A binder to this site on a bacterial FkbM family methyltransferase faces a mixed surface. The site is mostly helical, and its nonpolar side chains sit among lysines and glutamates. How can a nanobody cover the greasy parts while accommodating the charges beside them?

Target sequence: MEVTSIDEFLQGKEVTFIKMDIEGAELEALKGAENTIKRYKPKLAICTYHKPMDIVNIPIYLKSIVPEYNIYLRHYSYGPLDTVCYAVYE

Starting nanobody: QVQLVESVGGLVQPGDSLRLSCAASGPDFSRYSMAWFRQVPGKEREFVSHISRGGSPLYADSVEGRFTISRDSAKRTVYLQMNTLAPEDTAAYYCAAILYERVGGRYSDPEYSWGQGTLVTVSS

In silico complex, binder last:
Amino acid sequence: MEVTSIDEFLQGKEVTFIKMDIEGAELEALKGAENTIKRYKPKLAICTYHKPMDIVNIPIYLKSIVPEYNIYLRHYSYGPLDTVCYAVYE
Amino acid sequence: QVQLVESVGGLVQPGDSLRLSCAASGPDFSRYSMAWFRQVPGKEREFVSHISRGGSPLYADSVEGRFTISRDSAKRTVYLQMNTLAPEDTAAYYCAAILYERVGGRYSDPEYSWGQGTLVTVSS
């Protein structure tokens, strides 16, 4: 199976919103979208609960590539699951 | 590798405030972002707050508005001001220093250094 990244797939096309709920592949997929995110600064909604430290690692990565992102976390259930990292550029 | 020592926690009443500190030893405190986690026995460590190298805070939604994270580069210390404490805030609180650098154009995995933890008990 051939693997491709968002940057390779879109080849510079504009995107305004990205949502990721991909079972622990979120941080790697974000790294594969780095150029698209830096260029277009889309709104992001990224699940952070699939890997133990993604709740910190994903926000750290996003702020490192787009320091202007306003990032916040929202938790949608009882217990530690279903936390989503939102990033918004204004 | 950075060494981290948390302040003594405490036993407090609901509604009280408590300030935790975490002193870092070792070089280049400015290279690290800092975080607080907490853990109730038998459960996984839960994220509480993070502060970037530049001082930008991030909070878990369960503590946002009640807790404040800050850092003091001169004292090489990170703080957690905890206001309006409730019994559900009872936990061992851990300080973490996080090194997350780009190597060869790519970010490596973050390196975490942990303190030994300090107990905060909010009576019911």
């Amino acid at each position: 199976m051939e693997v491709t990244s968002i940057d390779e797939f879109l080849q510079g096309k504009e995107v305004t919103f990205i949502k990721m709920d991909i079972e622990g592949a979120e941080l790697e997929a974000l790294k594969g979208a780095e150029n698209t995110i830096k260029r277009y600064k889309p709104k992001l909604a990224i699940c952070t609960y699939h890997k133990p430290m993604d709740i910190v690692n994903i926000p750290i990565y996003l702020k490192s590539i787009v320091p202007e992102y306003n990032i916040y976390l929202r938790h949608y259930s009882y217990g530690p699951l279903d936390t989503v990292c939102y990033a918004v550029y204004e | 590798q950075v060494q981290l020592v948390e302040s003594v926690g405490g036993l407090v009443q609901p509604g009280d405030s408590l300030r935790l500190s975490c002193a870092a030893s070792g070089p280049d405190f400015s290279r690290y972002s800092m975080a607080w986690f907490r853990q109730v026995p038998g459960k996984e460590r839960e994220f509480v707050s993070h502060i970037s190298r530049g001082g930008s805070p991030l909070y878990a939604d369960s503590v946002e508005g009640r807790f404040t994270i800050s850092r003091d580069s001169a004292k090489r210390t990170v703080y957690l001001q905890m206001n309006t404490l409730a019994p559900e805030d009872t936990a061992a609180y851990y300080c973490a220093a996080i090194l997350y650098e780009r190597v060869g154009g790519r970010y490596s995995d973050p390196e975490y250094s942990w303190g030994q933890g300090t107990l905060v008990t909010v009576s019911s």

All structures and outcomes here are computed, with each edit judged from a modelled complex rather than a measurement. Numbering is sequential along each chain and follows no antibody scheme. Residues belong to the nanobody unless assigned to the target. Each trial is built on and compared with the reference, the best design so far.

Problem: What does R102Y do in CDR3?

Solution: It is predicted to bind far worse. R102 forms a salt bridge with target E34, whereas the tyrosine variant has no reliable docking position. A neutral ring cannot replace the charge pairing, which probably helps anchor the loop. The starting design remains the reference.

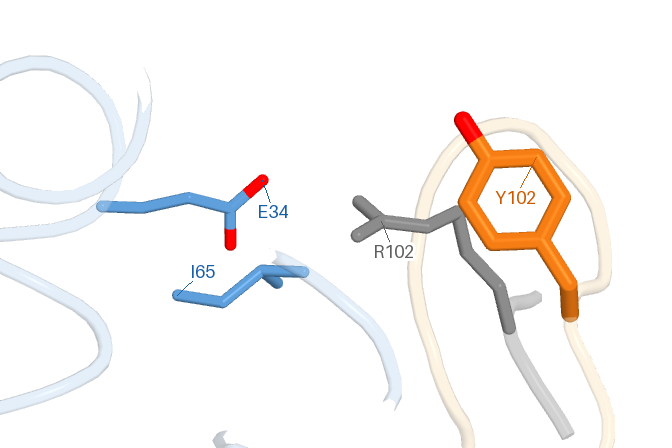
R102Y beside target E34 and I65, with the old side chain gray, the new one orange and target residues blue. In every panel, a dashed line is a polar contact in that particular model; the text goes by what most predictions agree on, which may be fewer bonds.

Problem: How does H50V fare in CDR2?

Solution: It outperforms the reference in silico and is carried forward. Histidine rests against target I60, while valine meets target V56, and Y112 gains packing against target N57. A small nonpolar side chain plausibly suits this aliphatic patch better than a polar ring.

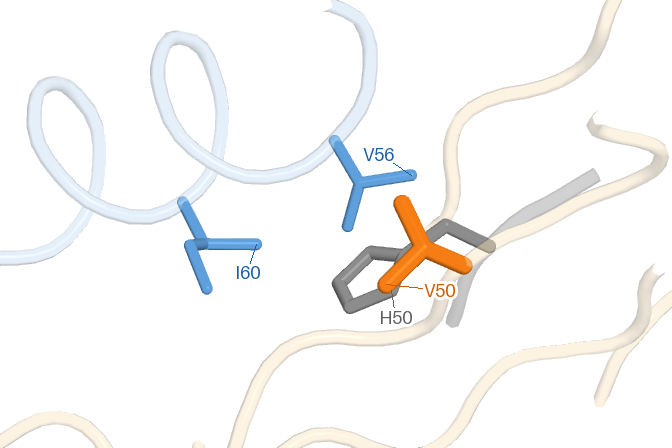
H50V with target V56 and I60.

Problem: What follows from combining L58G in CDR2 with P110V in CDR3?

Solution: The pair is predicted to be severely damaging and is dropped. In the reference, L58 lies against target P59, I71, Y72 and L73, and P110 against target N57. The variant cannot be placed with confidence. Lost hydrophobic contact or a looser CDR3 could be responsible.

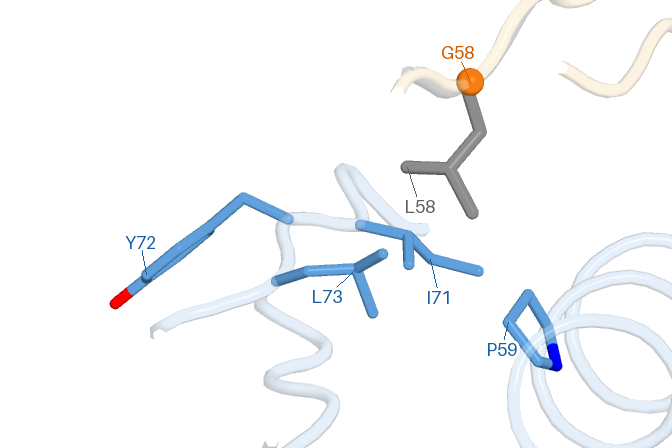
L58G overlaid on the reference pose, with target P59, I71, Y72 and L73.

Problem: What is the effect of Y107A in CDR3?

Solution: It is expected to enhance affinity and joins the reference. Tyrosine contacts target Y61 and hydrogen bonds to target S64 and, through its backbone, K31. Alanine gives up those bonds and nestles against target K31 and Y61.

Elsewhere, S33 reaches target I60, and S52 and S56 engage target K63, while F47 loses target L73 and D61 loses its bond to the target H75 backbone. Removing the ring may let the nanobody settle differently.

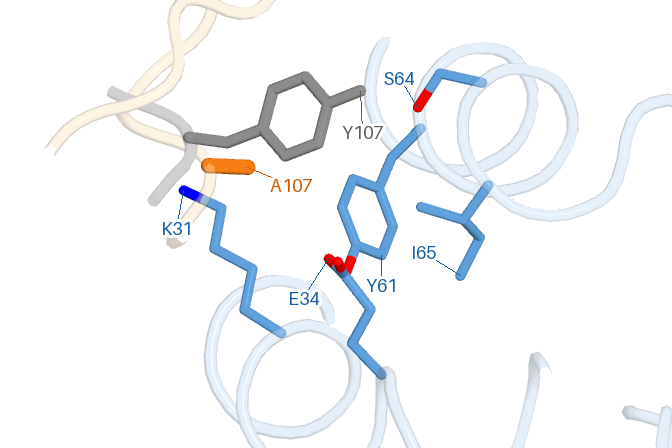
Y107A with target K31, E34, Y61, S64 and I65.

Problem: How do S33G in CDR1 and S108L in CDR3 perform together?

Solution: They come out ahead in the prediction, and both are kept. Position 33 largely lets go of target I60, while position 108 retains its backbone hydrogen bond to target K31. F47 regains target L73, and V50 and I98 now press on target V56. This added packing may explain the gain, but neither edit can be credited alone.

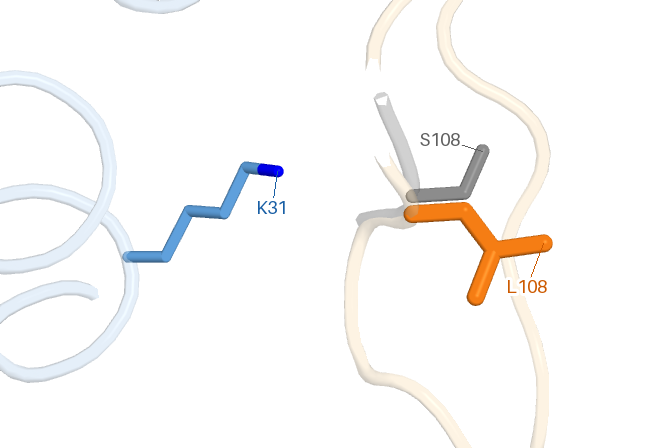
S108L with target K31.

Problem: What happens with L58E in CDR2?

Solution: It is expected to reduce affinity sharply and is rejected. Leucine's contacts with target P59, I71, Y72 and L73 give way to an uncertain complex. Burying a carboxylate on this largely nonpolar patch would probably be costly.

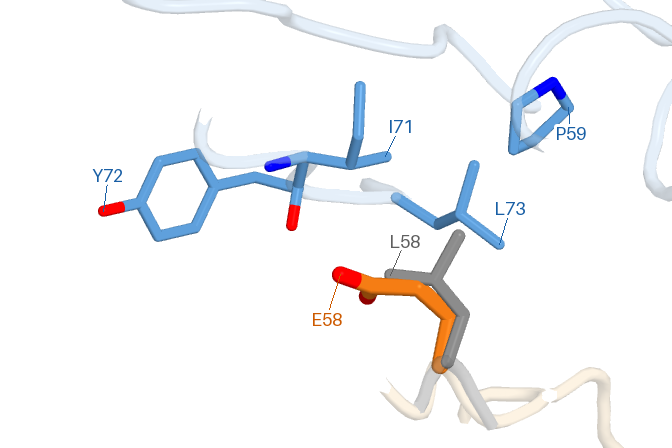
L58E with target P59, I71, Y72 and L73.

Problem: What do L108F and P110T do to CDR3?

Solution: The variant underperforms badly in silico, so the reference stands. F108 keeps the backbone bond to target K31 and adds packing on target L27, K31, I60 and Y61. However, position 110 loses target L27, the nanobody shifts, and Y100 loses both target L27 and its bond to the target N57 backbone. The new contacts seem to come at the expense of established ones.

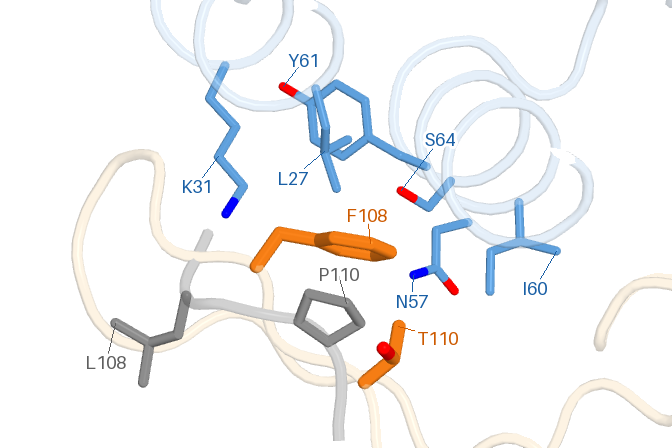
L108F and P110T with target L27, K31, N57, I60, Y61 and S64.

Problem: How does S52N in CDR2 fare alongside L108E in CDR3?

Solution: The pair comes out behind in the prediction and is set aside. N52 only grazes target K63, and S56 loses its hydrogen bond there. E108 loses the backbone bond to target K31 and forms no salt bridge, although A107 picks up a backbone bond to that lysine. I98 and Y100 also shed packing, so the loss may have several causes.

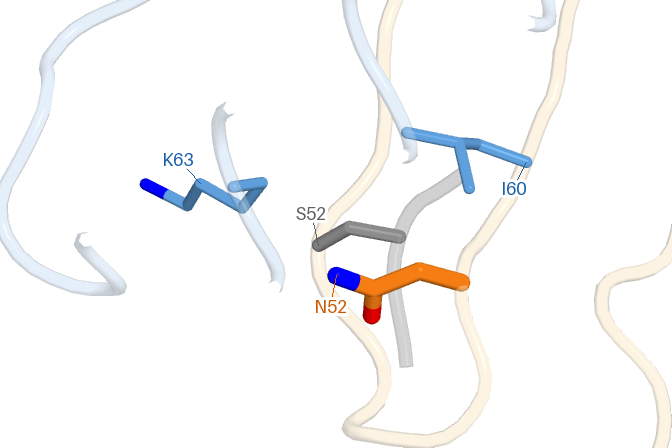
S52N with target I60 and K63.

Problem: What does I98H do in CDR3?

Solution: Much weaker binding is predicted, and isoleucine stays. I98 sits against target V56, but the histidine variant finds no dependable placement. A polar ring seems a poor match for this aliphatic contact.

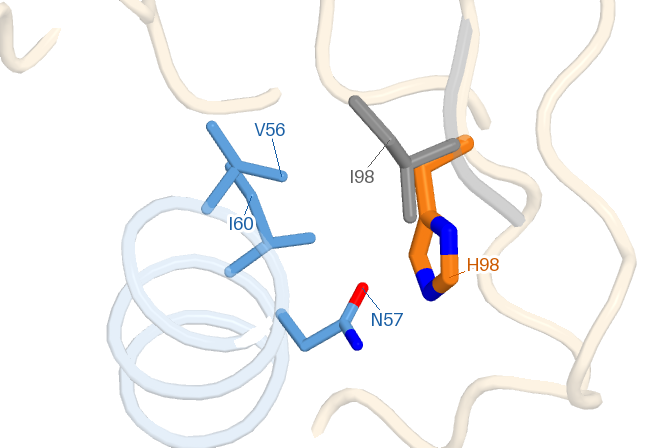
I98H overlaid on the reference pose, with target V56, N57 and I60.

Problem: What comes of pairing L58A in CDR2 with Y100T in CDR3?

Solution: The combination falls far behind in the prediction and is discarded. A58 retains only target L73 from leucine's patch. Y100 covers target L27, I60 and Y61 and bonds to the target N57 backbone, whereas T100 makes no steady contact. New polar contacts, including a salt bridge from E64 to target R74, apparently cannot offset shrinking both side chains.

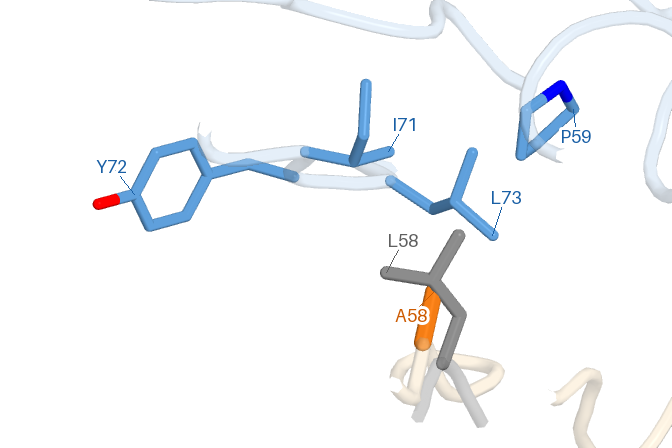
L58A with target P59, I71, Y72 and L73.

Problem: How does Y112F fare in CDR3?

Solution: It is predicted to bind worse and is not adopted. Phenylalanine still lies against target M53 and N57 and adds target V56, but it cannot hydrogen bond to target N57. The tyrosine hydroxyl appears to be worth more than the extra packing.

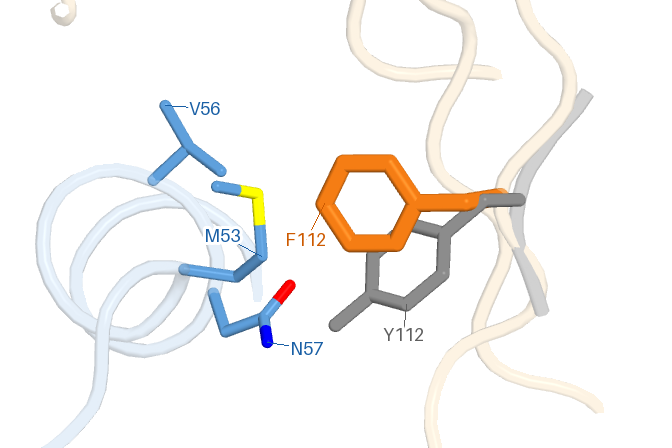
Y112F with target M53, V56 and N57.

Problem: What is the effect of P110R in CDR3?

Solution: The edit is predicted to be highly damaging, so proline stays. P110 fits against target L27 and N57, while the arginine variant has no convincing bound arrangement. Proline's compact ring and constrained backbone may both matter.

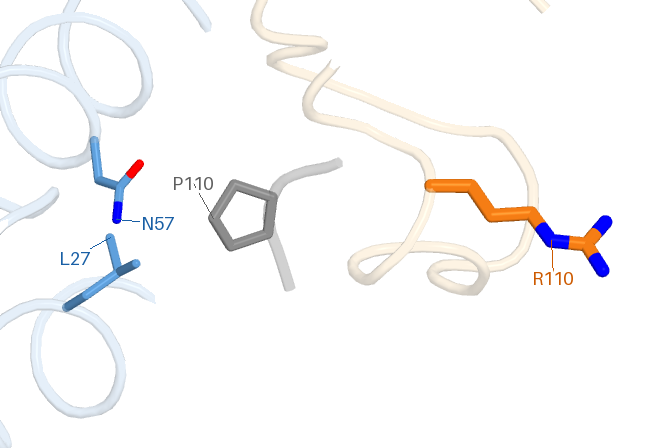
P110R overlaid on the reference pose, with target L27 and N57.

Problem: What happens with Y100P in CDR3?

Solution: It underperforms by a wide margin in silico and is rejected. Proline keeps target I60 and touches target S64, but loses target L27, Y61 and the bond to the N57 backbone. F47 and P110 lose packing too. Tyrosine's reach across neighboring helices probably helps seat the whole interface.

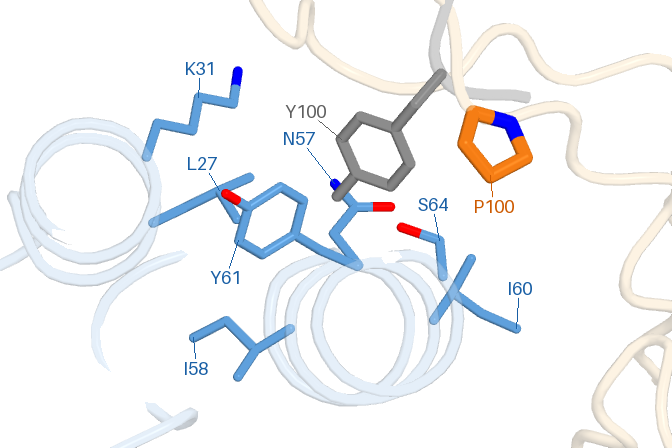
Y100P with target L27, K31, N57, I58, I60, Y61 and S64.

Problem: What does S52A do in CDR2?

Solution: It is predicted to be tolerated, with essentially no change, and the reference keeps serine. Alanine maintains contact with target K63 and adds target I60. S56 loses its bond to target K63, while the Y59 backbone gains one to target H75. These exchanges seem to balance.

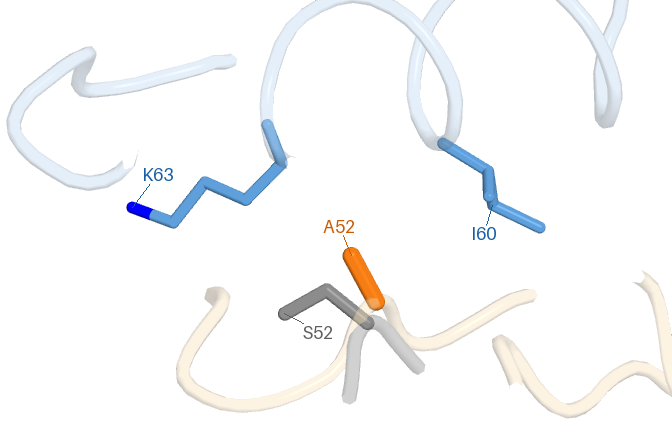
S52A with target I60 and K63.

Problem: How do A107V and L108W perform together in CDR3?

Solution: They are expected to reduce affinity, and neither is kept. Position 107 still meets target K31 and Y61, and position 108 keeps its backbone bond to target K31. P110 loses target N57, which hints at crowding, but the contacts explain little here.

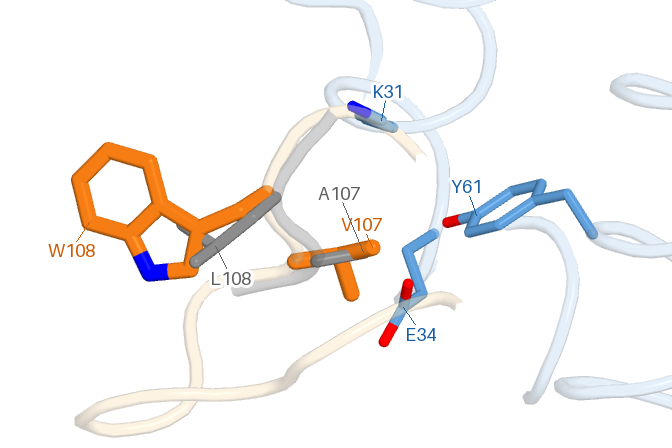
A107V and L108W with target K31, E34 and Y61.

Problem: What follows from Y59W in CDR2 with P110W in CDR3?

Solution: The variant is predicted to bind much worse and is dropped. Either residue at position 59 only brushes target L73. W110 keeps target L27 and N57 and adds a hydrogen bond to the latter, but Y100 loses target L27 and its bond to the target N57 backbone. Y100 is also disturbed in the P110T variant, suggesting that proline supports it, though both trials include another edit.

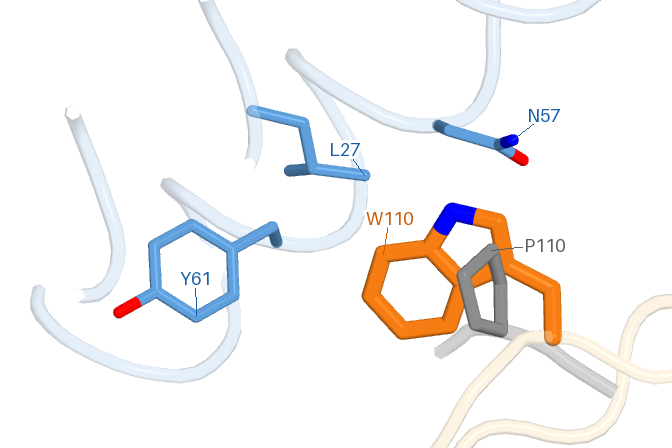
P110W with target L27, N57 and Y61.

Problem: What does D109E do in CDR3?

Solution: It comes out behind in the prediction, and aspartate stays. D109 forms a salt bridge with target K31 despite the like charge of target E28 nearby. Glutamate scarcely reaches the lysine, so side-chain length seems to matter as well as charge.

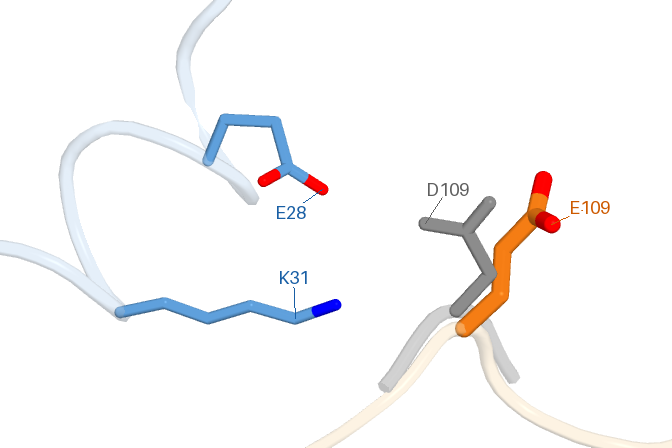
D109E with target E28 and K31.

Problem: How does D109Y fare in CDR3?

Solution: A large drop in affinity is expected, and the reference is unchanged. Tyrosine contacts target L27, hydrogen bonds to target N57 and removes the like-charge pairing with target E28. It also forfeits the salt bridge to target K31, while F47, V50 and P110 lose packing. Those losses apparently dominate.

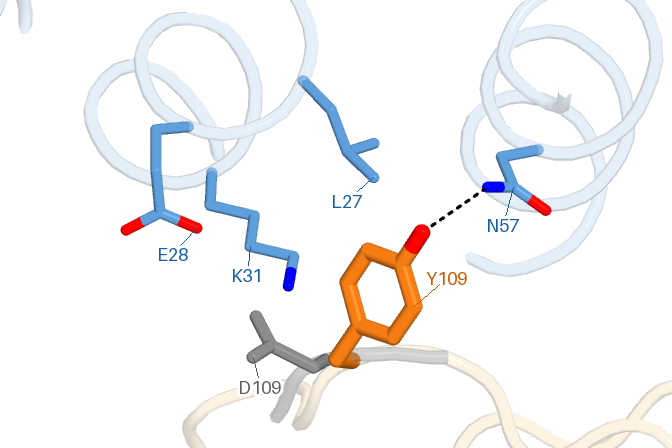
D109Y with target L27, E28, K31 and N57.

Problem: What is the effect of V50Y in CDR2?

Solution: It strongly underperforms in silico, so valine stays. V50 touches target V56 and I60, while tyrosine keeps only target I60. I98 moves from target V56 to I60, and S52 and S56 lose target K63. Like the original histidine, a ring here may be too bulky for close seating.

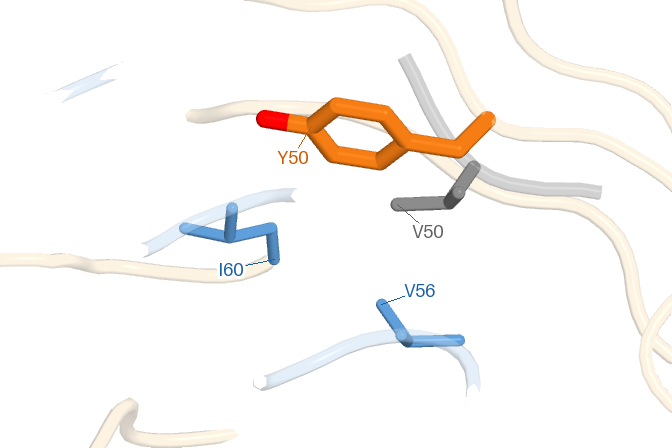
V50Y with target V56 and I60.

The best design overall carries S33G, H50V, Y107A and S108L. Its interface is confidently modelled, and it is predicted to bind far better than the starting nanobody.

Final nanobody: QVQLVESVGGLVQPGDSLRLSCAASGPDFSRYGMAWFRQVPGKEREFVSVISRGGSPLYADSVEGRFTISRDSAKRTVYLQMNTLAPEDTAAYYCAAILYERVGGRALDPEYSWGQGTLVTVSS

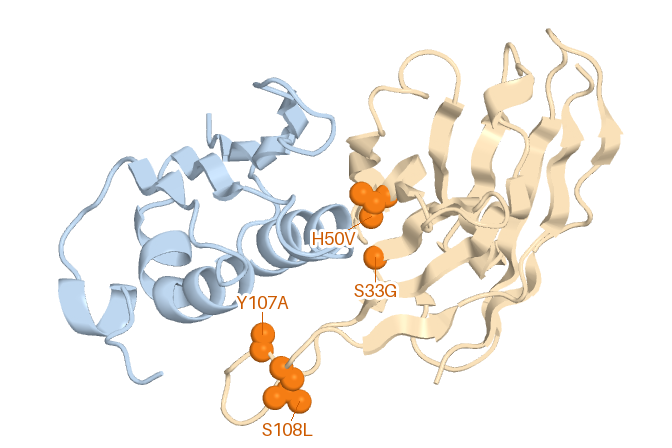
The whole final complex, with the target pale blue, the nanobody pale orange and side chains that differ from the start as orange spheres.

The predictions favor a binder that covers this target's nonpolar surface with closely fitting side chains: valine at 50 and isoleucine at 98 against target V56, and leucine at 58 on target P59, I71, Y72 and L73. Framework F37, F47 and W114, which go untested, add packing around target M53 and V56. In CDR3, they favor tyrosines at 100 and 112, which combine packing with hydrogen bonds to target N57, along with proline at 110 and a small residue at 107. At 52, serine and alanine serve about equally.

The preferred charges are arginine at 102 for target E34 and aspartate at 109 for target K31. The models argue against rings at 50, charge at 58, histidine at 98 and replacing P110, and against any new contact that costs these salt bridges or unseats Y100.